An exposed β-strand edge poses a chemical problem: its backbone groups can already hydrogen-bond to water, so a binder has to replace those bonds while fitting the side chains around them. The site here, on a DUF306 domain-containing protein from Arenimonas sp. SCN 70-307, also mixes small residues such as glycine, alanine and threonine with long, charged arginines.

Target sequence: MEPEAAESADGNAGAGAADAPAWQGVTWQIIEAGGAAVPEGSPASIEFNIEGQVTGNSGCNRFTGGYVAEGDGLTFQPIAGTRMMCPPEAMAVETAVFAVLQGQARVSVDADGRLVVEGAGGTLVAVPAN

Starting binder, a 77-residue minibinder: NDFDLEVEIYYKDGKLNVYLSSEEFPEEFFFQGELISAKTLKKLFKTLFKMNGYSDEEIEKFLDKLIEEYDKFLAEQ

Structure prediction before any mutation:
């Protein structure tokens, strides 16, 4: 368990302000998953921490899992979570979110400051949470 | 009070399944995926329990039970 081997400890002098990807360490409010808008008021959210964990809310259930990043490539590892049943609308959001968070994906922050995660199972778009 | 954590571990359709439940709390916790080390499973559930607001003391009790059952499962394979 060595995700904390990352350089979180010392503000690496050679890397300065550009050390971490713009998407890491930010709590993101998911606004679109699988091409469909996520309803206002949904708890759907995602965060990528420097220890290699992706965490959040699927729109219904809380989740956590591992990820590995190389450049703009992400590889998602299996996810653990809670198992609640929610209304069908929220379950549809959950299904779409989890479809993106499997296997390999590409991640970027676009010109409008939005997180974009493009996986084989679909695309997730998010904005910084307040 | 003591939390009696129920742990169910099995293979189904080529995937490891881990369910955690208790009469003491409303959530069920779940993992499904490839076989992983006890260390990795512990980290996943530790994070999940913290996200759900359990105290460090409660979490250590849950994790001790989880890993005890996982080690038994692995030994029986």
């Amino acid at each position: 368990m060595e995700p904390e081997a990352a350089e979180s400890a010392d503000g690496n002098a050679g890397a300065g302000a550009a050390d971490a990807p713009a998407w890491q360490g930010v709590t993101w409010q998911i606004i679109e998953a699988g091409g469909a808008a996520v309803p206002e008021g949904s708890p759907a959210s995602i965060e990528f921490n420097i220890e290699g964990q992706v965490t959040g809310n699927s729109g219904c259930n809380r989740f956590t899992g591992g990820y590995v990043a190389e450049g703009d490539g992400l590889t998602f590892q299996p996810i653990a979570g809670t198992r609640m049943m929610c209304p069908p609308e929220a379950m549809a959001v959950e299904t779409a979110v989890f479809a993106v968070l499997q296997g390999q994906a590409r991640v970027s922050v676009d010109a409008d400051g939005r997180l974009v995660v493009e996986g084989a199972g679909g695309t997730l778009v998010a904005v910084p949470a307040n | 009070n003591d939390f009696d954590l129920e742990v169910e571990i099995y293979y189904k359709d080529g995937k490891l399944n881990v369910y955690l439940s208790s009469e003491e709390f409303p959530e069920e916790f779940f993992f499904q995926g490839e076989l992983i080390s006890a260390k990795t499973l512990k980290k996943l559930f530790k994070t999940l329990f913290k996200m759900n607001g359990y105290s460090d003391e409660e979490i250590e009790k849950f994790l001790d039970k989880l890993i005890e059952e996982y080690d038994k499962f692995l030994a029986e394979q």

The binder's third strand pairs with target G81 and R83, while its first helix lies across target Q53, R62, T64 and A80. All structures and outcomes here are model predictions, untested by experiment. Each step makes substitutions in the binder and is compared with the running best, initially the starting design.

What does E28->V/L48->F do? Binder E28 pairs its backbone with target R83, and L48, on the first helix, rests on target T64, A80 and G81.

Result: The variant is a far poorer predicted binder, with no reliable placement on the target. A phenyl ring may be too bulky so near the target's backbone, though V28 could also be responsible.

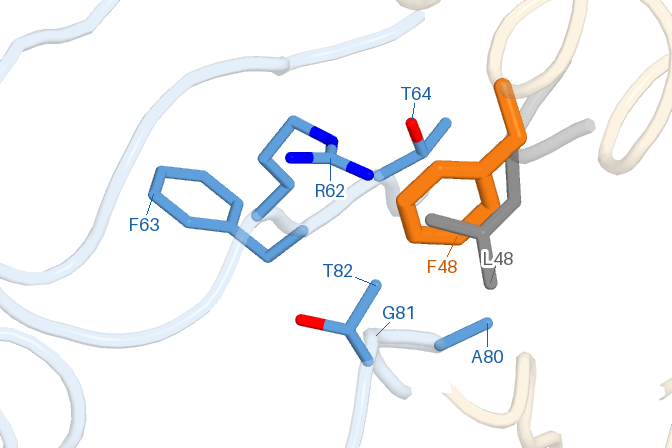
L48->F near target T64, A80 and G81, with the old side chain gray, the new one orange and target residues blue. Here and below, any dashes link polar atoms that lie close in one sampled model; only those that persist from model to model count as bonds in the text.

How about Y19->W/L48->V? Y19, on the binder's second strand, leans against target R83, and L48 covers the patch around target A80.

Result: This pair falls far behind in the prediction and finds no dependable docking. Valine may underfill leucine's space, or the larger tryptophan may crowd R83.

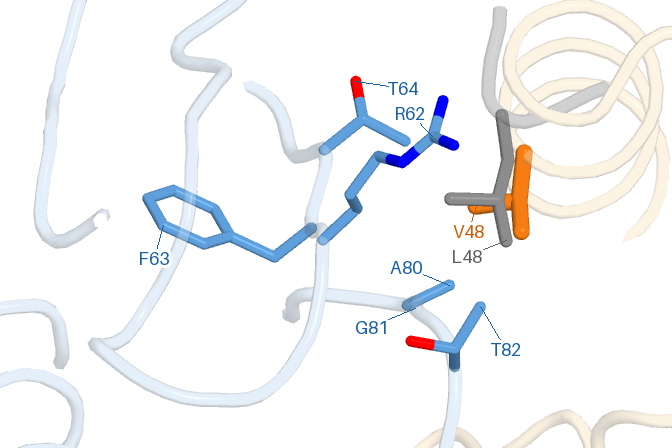
L48->V near target T64, A80 and G81.

What follows from F29->L/N52->H? F29, on the pairing strand, touches target T82, while the helix's N52 hydrogen-bonds to target R62.

Result: The design underperforms in silico. L29 still reaches T82, but H52 only rests against R62. The missing hydrogen bond may account for some of the loss.

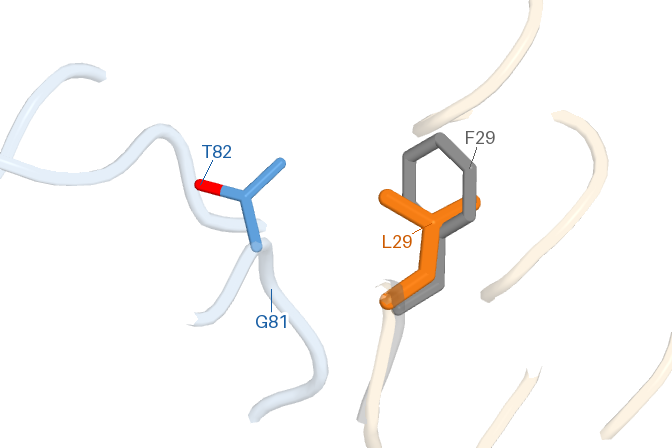
F29->L beside target G81 and T82.

Where does E27->R/L44->V/M51->E lead? Binder E27 contacts target T82, L44 lies on target T64 and G65, and M51 spans target T55, G56 and F63.

Result: It comes out far behind, with no trustworthy predicted complex. Glutamate may be costly to bury where methionine sat, and R27 brings positive charge near target R83, but the effects cannot be separated.

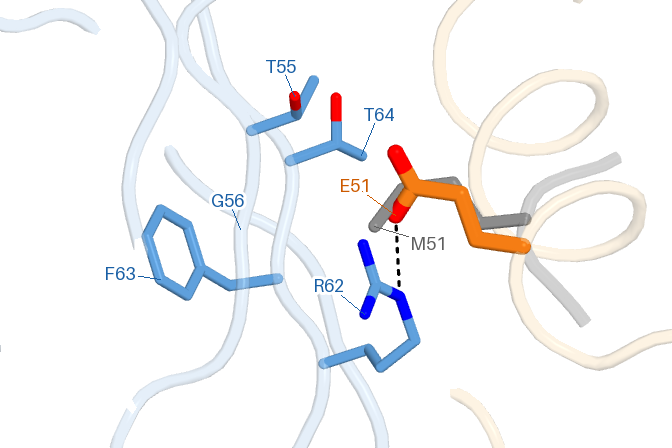
M51->E near target T55, G56 and F63.

And E28->A/F30->V? These binder residues make the backbone hydrogen bonds to target R83 and G81, respectively, and both lie against R83.

Result: This is a better predicted binder and becomes the running best. Both backbone bonds survive, V30 still touches R83, and binder F45 now reaches target A80. Smaller side chains may let the strands settle together, and valine suits β structure.

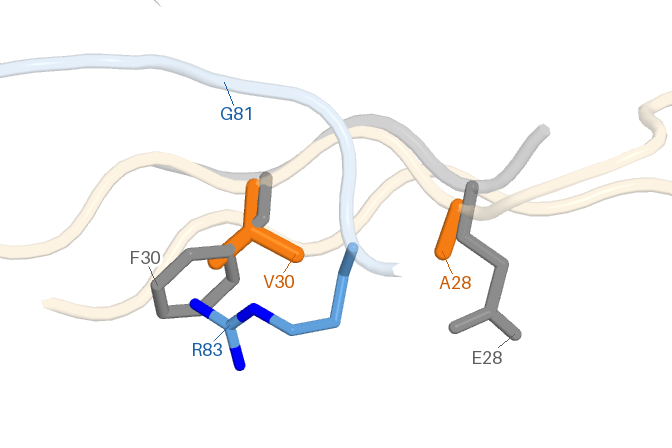
F30->V and E28->A beside target G81 and R83.

How does E27->R/L44->Y fare? E27 sits by target T82, and L44 is the helix's contact with target T64 and G65.

Result: It underperforms badly in silico, and its position on the target is uncertain. Tyrosine may not fit beneath the helix. R27 is also suspect, since both variants carrying it lose their docking.

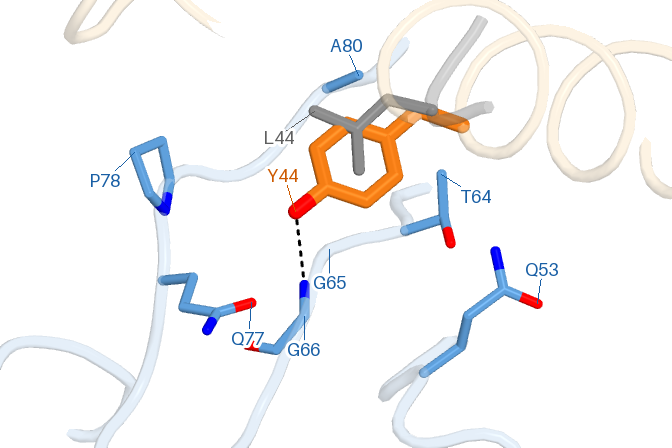
L44->Y near target T64, G65, P78 and A80.

What happens with F31->N/E34->L? The strand's F31 covers target P78 and A80, and E34, in the following loop, also meets P78.

Result: The prediction puts this variant far behind. N31 only grazes target I79, and L34 makes no lasting contact. Binder residues 28 and 30 lose their backbone bonds, and E27 pairs with target R83 instead. Removing a nonpolar anchor may have let the strand slip.

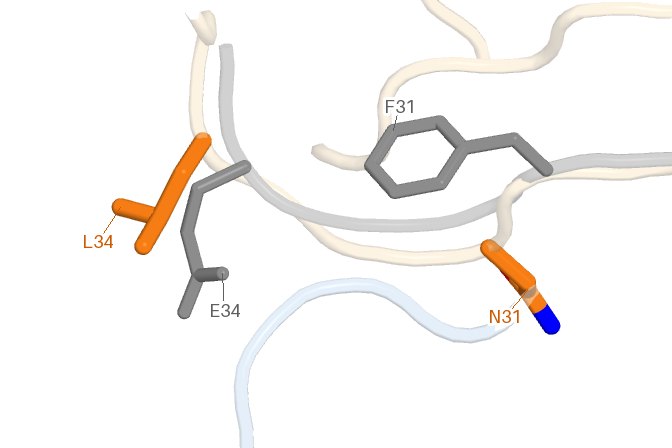
F31->N and E34->L, with the old binder overlaid on the new pose and no target residue close enough to draw.

What comes of L20->I/Q32->R? L20, on the binder's second strand, has no regular target contact, and Q32, on the third, just brushes target P78 and I79.

Result: The pair outperforms the running best in silico and is carried forward. I20 stays off the interface and R32 remains at its fringe, while binder L48 picks up target R62. These contacts do little to explain the gain.

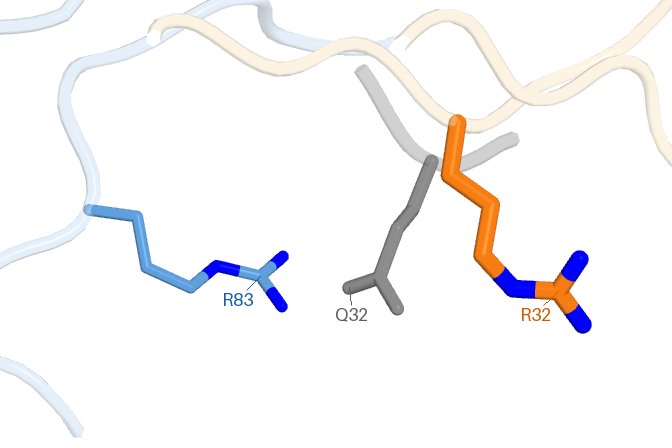
Q32->R, shown with target R83.

What about V30->I/F45->V? Binder V30 bonds to target G81 and touches R83, while the helix's F45 meets target A80.

Result: Predicted binding is much poorer, and no convincing complex forms. Losing the ring at 45 might alter how the helix sits against the binder's sheet, though the larger I30 could contribute.

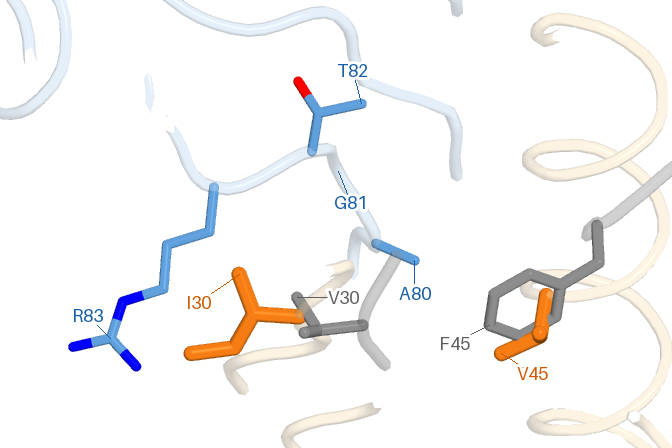
V30->I and F45->V near target A80, G81 and R83.

What is the effect of E27->A/N52->E? Binder E27 now lies against target T82 and M84, and N52 only skims target R62 and T82.

Result: This design comes out ahead in the prediction and takes over as the running best. E52 forms a salt bridge with R62 and touches T82, while A27 keeps only M84 and binder M51 leaves target F63. The charge pair is a plausible source of the gain, though it is not tested alone.

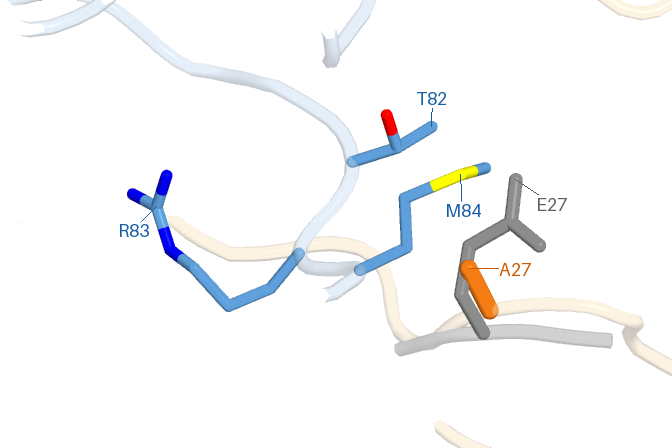
E27->A beside target T82, R83 and M84.

How does E24->K/F31->V/I36->V turn out? Binder F31 covers target P78 and A80, while loop residues E24 and I36 make no consistent target contact.

Result: The combination is a much poorer predicted binder. V31 keeps A80, V36 reaches P78, K24 stays clear, and binder R32 gains a backbone bond to target I79. However, the helix loses contacts with target T55, R62 and T64, which may outweigh those additions.

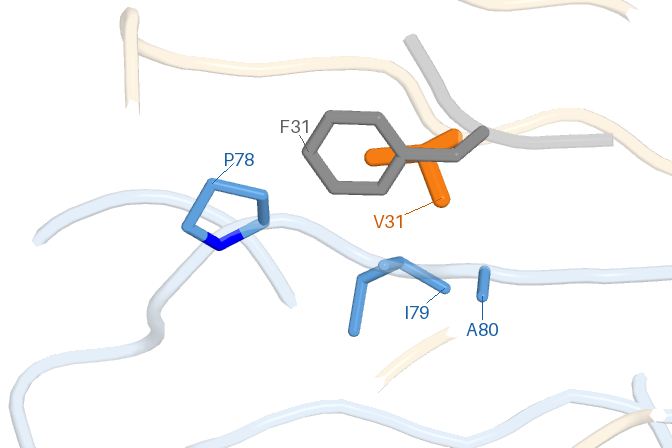
F31->V near target P78, I79 and A80.

And N17->F/Y19->D/F31->V? N17 and Y19, on the binder's second strand, make no sustained target contact at this point, and F31 still covers target P78 and A80.

Result: The trio outperforms the running best in silico and replaces it. F17 lies against target R83, V31 keeps A80, and D19 stays off the target. Binder R32 now bonds to target I79's backbone, forms a salt bridge with E94 and rests on F98, although some contacts with target Q53, T64 and M84 go.

Both V31 variants gain the I79 bond, so the smaller side chain may let the strand pairing extend. Their opposite outcomes show that the accompanying substitutions matter.

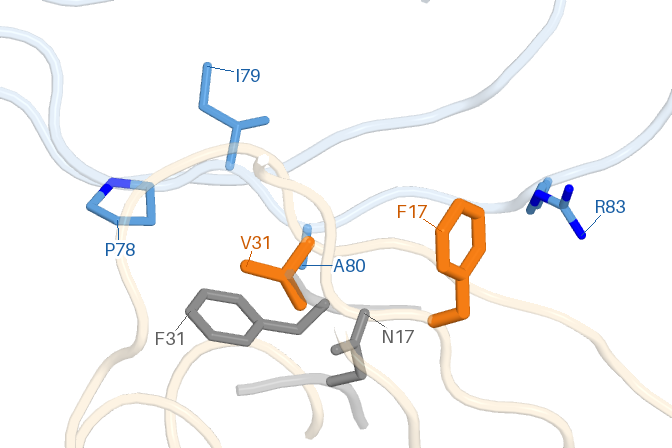
F31->V and N17->F near target P78, I79, A80 and R83.

What does F45->Y/L48->I do? On the binder's helix, F45 now only grazes target A80, while L48 sits on target T64, A80 and G81.

Result: It lands far behind in the prediction. I48 keeps the same partners, Y45 drifts off the target, and binder E34 meets target P78. The contacts leave so large a drop unexplained, though isoleucine's β-branch or tyrosine's hydroxyl may disturb the helix's packing.

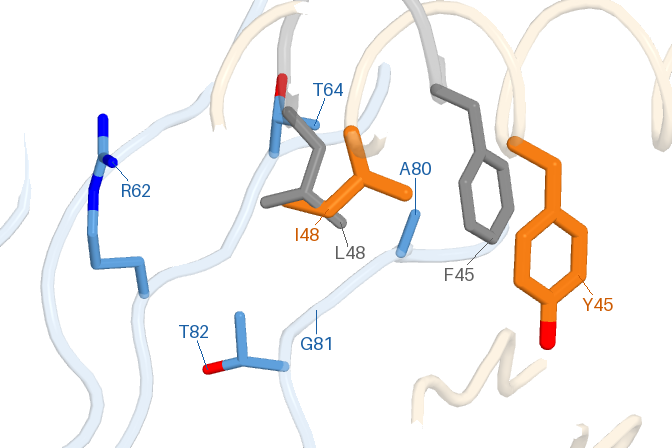
L48->I and F45->Y near target T64, A80 and G81.

Where does F29->S/T47->S lead? Binder F29 rests on target T82, and T47 hydrogen-bonds to target Q53 while touching T64.

Result: This is a far poorer predicted binder. S47 keeps T64 but loses Q53. The strand pairing shifts by one residue, with binder A27 and S29 taking over the bonds to target R83 and G81. The ring at 29 may help hold that alignment.

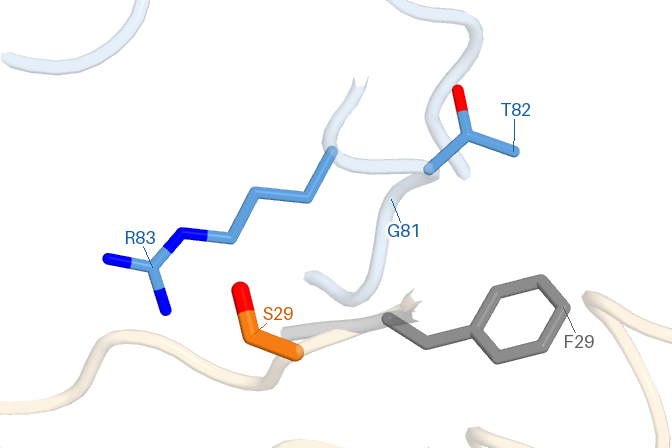
F29->S beside target G81, T82 and R83.

How about A28->I/L44->M? Binder A28 pairs with target R83's backbone, and L44 now touches target G65 and A80.

Result: The variant underperforms in silico. I28 keeps the bond and adds contact with R83, M44 trades G65 for P78, and binder F45 regains A80. Extra contact need not mean better fit, and flexible methionine may seat the helix less well.

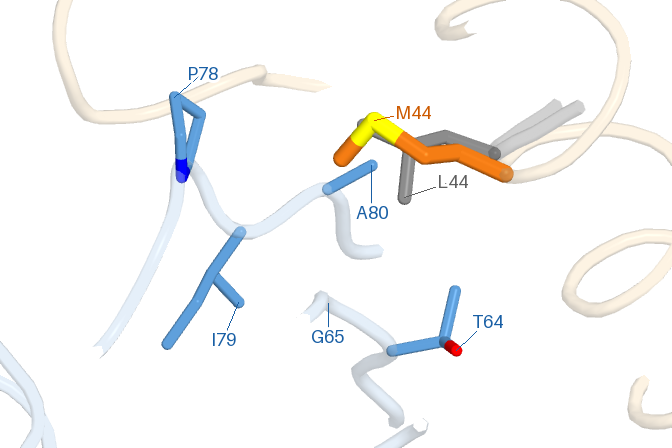
L44->M near target G65, P78 and A80.

What follows from V30->I/F45->G/E52->D? Binder V30 engages target G81 and R83, F45 brushes target A80, and E52 forms the salt bridge with target R62 while touching T82.

Result: The design comes out behind in the prediction. I30 preserves valine's contacts, G45 makes none, and the shorter D52 keeps R62 but not T82. Binder L48 gains target F63 and T82, while F29 loses T82, L44 loses G65 and T47 loses its Q53 bond. The helix seems to shift, perhaps loosened by glycine.

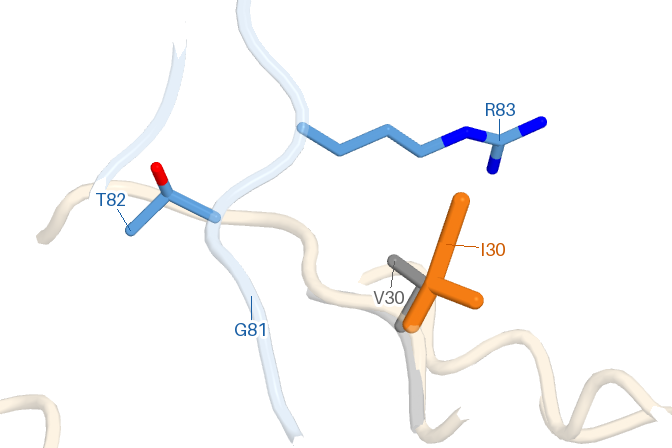
V30->I beside target G81, T82 and R83.

What happens with L44->M/F45->T/M51->Q? Along the binder's helix, L44 touches target G65 and A80, F45 skims A80, and M51 lies against target R62, with a backbone hydrogen bond to it.

Result: Predicted binding is poorer. M44 meets I79 and A80, T45 is out of contact, and Q51 keeps only the hydrogen bond. Again binder L48 gains neighbors while the F29 contact and T47 bond go, hinting that F45 helps position the helix.

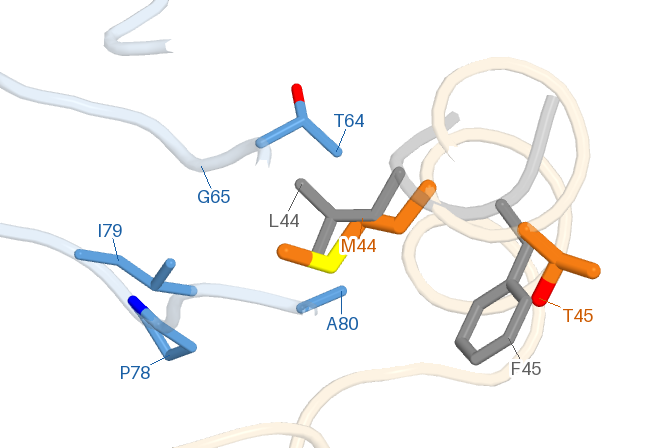
L44->M and F45->T near target G65, I79 and A80.

What comes of A28->P/R32->E/E60->K? Binder A28 pairs with target R83, R32 engages target I79, E94 and F98, and E60, on the second helix, has no stable target contact.

Result: This variant underperforms the running best in silico. P28 keeps its backbone bond, and K60 stays off the target. E32 retains I79 but swaps E94 and F98 for a salt bridge with R83, which loses contact with binder F17. The charge reversal probably costs more than the new bridge returns, though proline may also strain the strand.

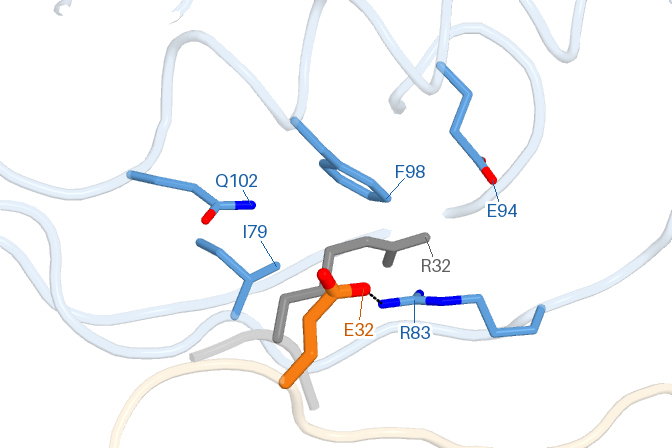
R32->E near target I79, R83, E94 and F98.

The best design overall comes from the N17->F/Y19->D/F31->V step and also carries E28->A/F30->V, L20->I/Q32->R and E27->A/N52->E. It is a far better predicted binder than the start, with a confidently modelled interface.

Final sequence: NDFDLEVEIYYKDGKLFVDISSEEFPAAFVVRGELISAKTLKKLFKTLFKMEGYSDEEIEKFLDKLIEEYDKFLAEQ

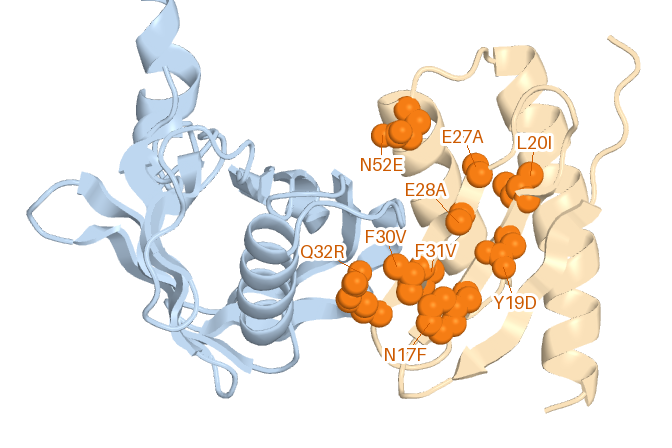
The final complex, with the target pale blue, the binder pale orange and side chains that differ from the start as orange spheres.

The predictions favor a binder strand whose positions 28, 30 and 32 pair with the backbone of target R83, G81 and I79. Alanine at 28 and valines at 30 and 31 suit it, with phenylalanines at binder 29 and 17 against target T82 and R83. Complementary charges flank this core: binder R32 for target E94, and binder E52 for target R62.

On the binder's helix, the predictions favor leucines at 44 and 48 over the patch around target A80, T47 for target Q53, methionine at 51, and phenylalanine at 45 despite its slight contact. Since substitutions always come in groups, the warnings are tentative: avoid arginine at 27, small polar residues at 29 or 31, an acid at 32 or 51, and reshaping either leucine.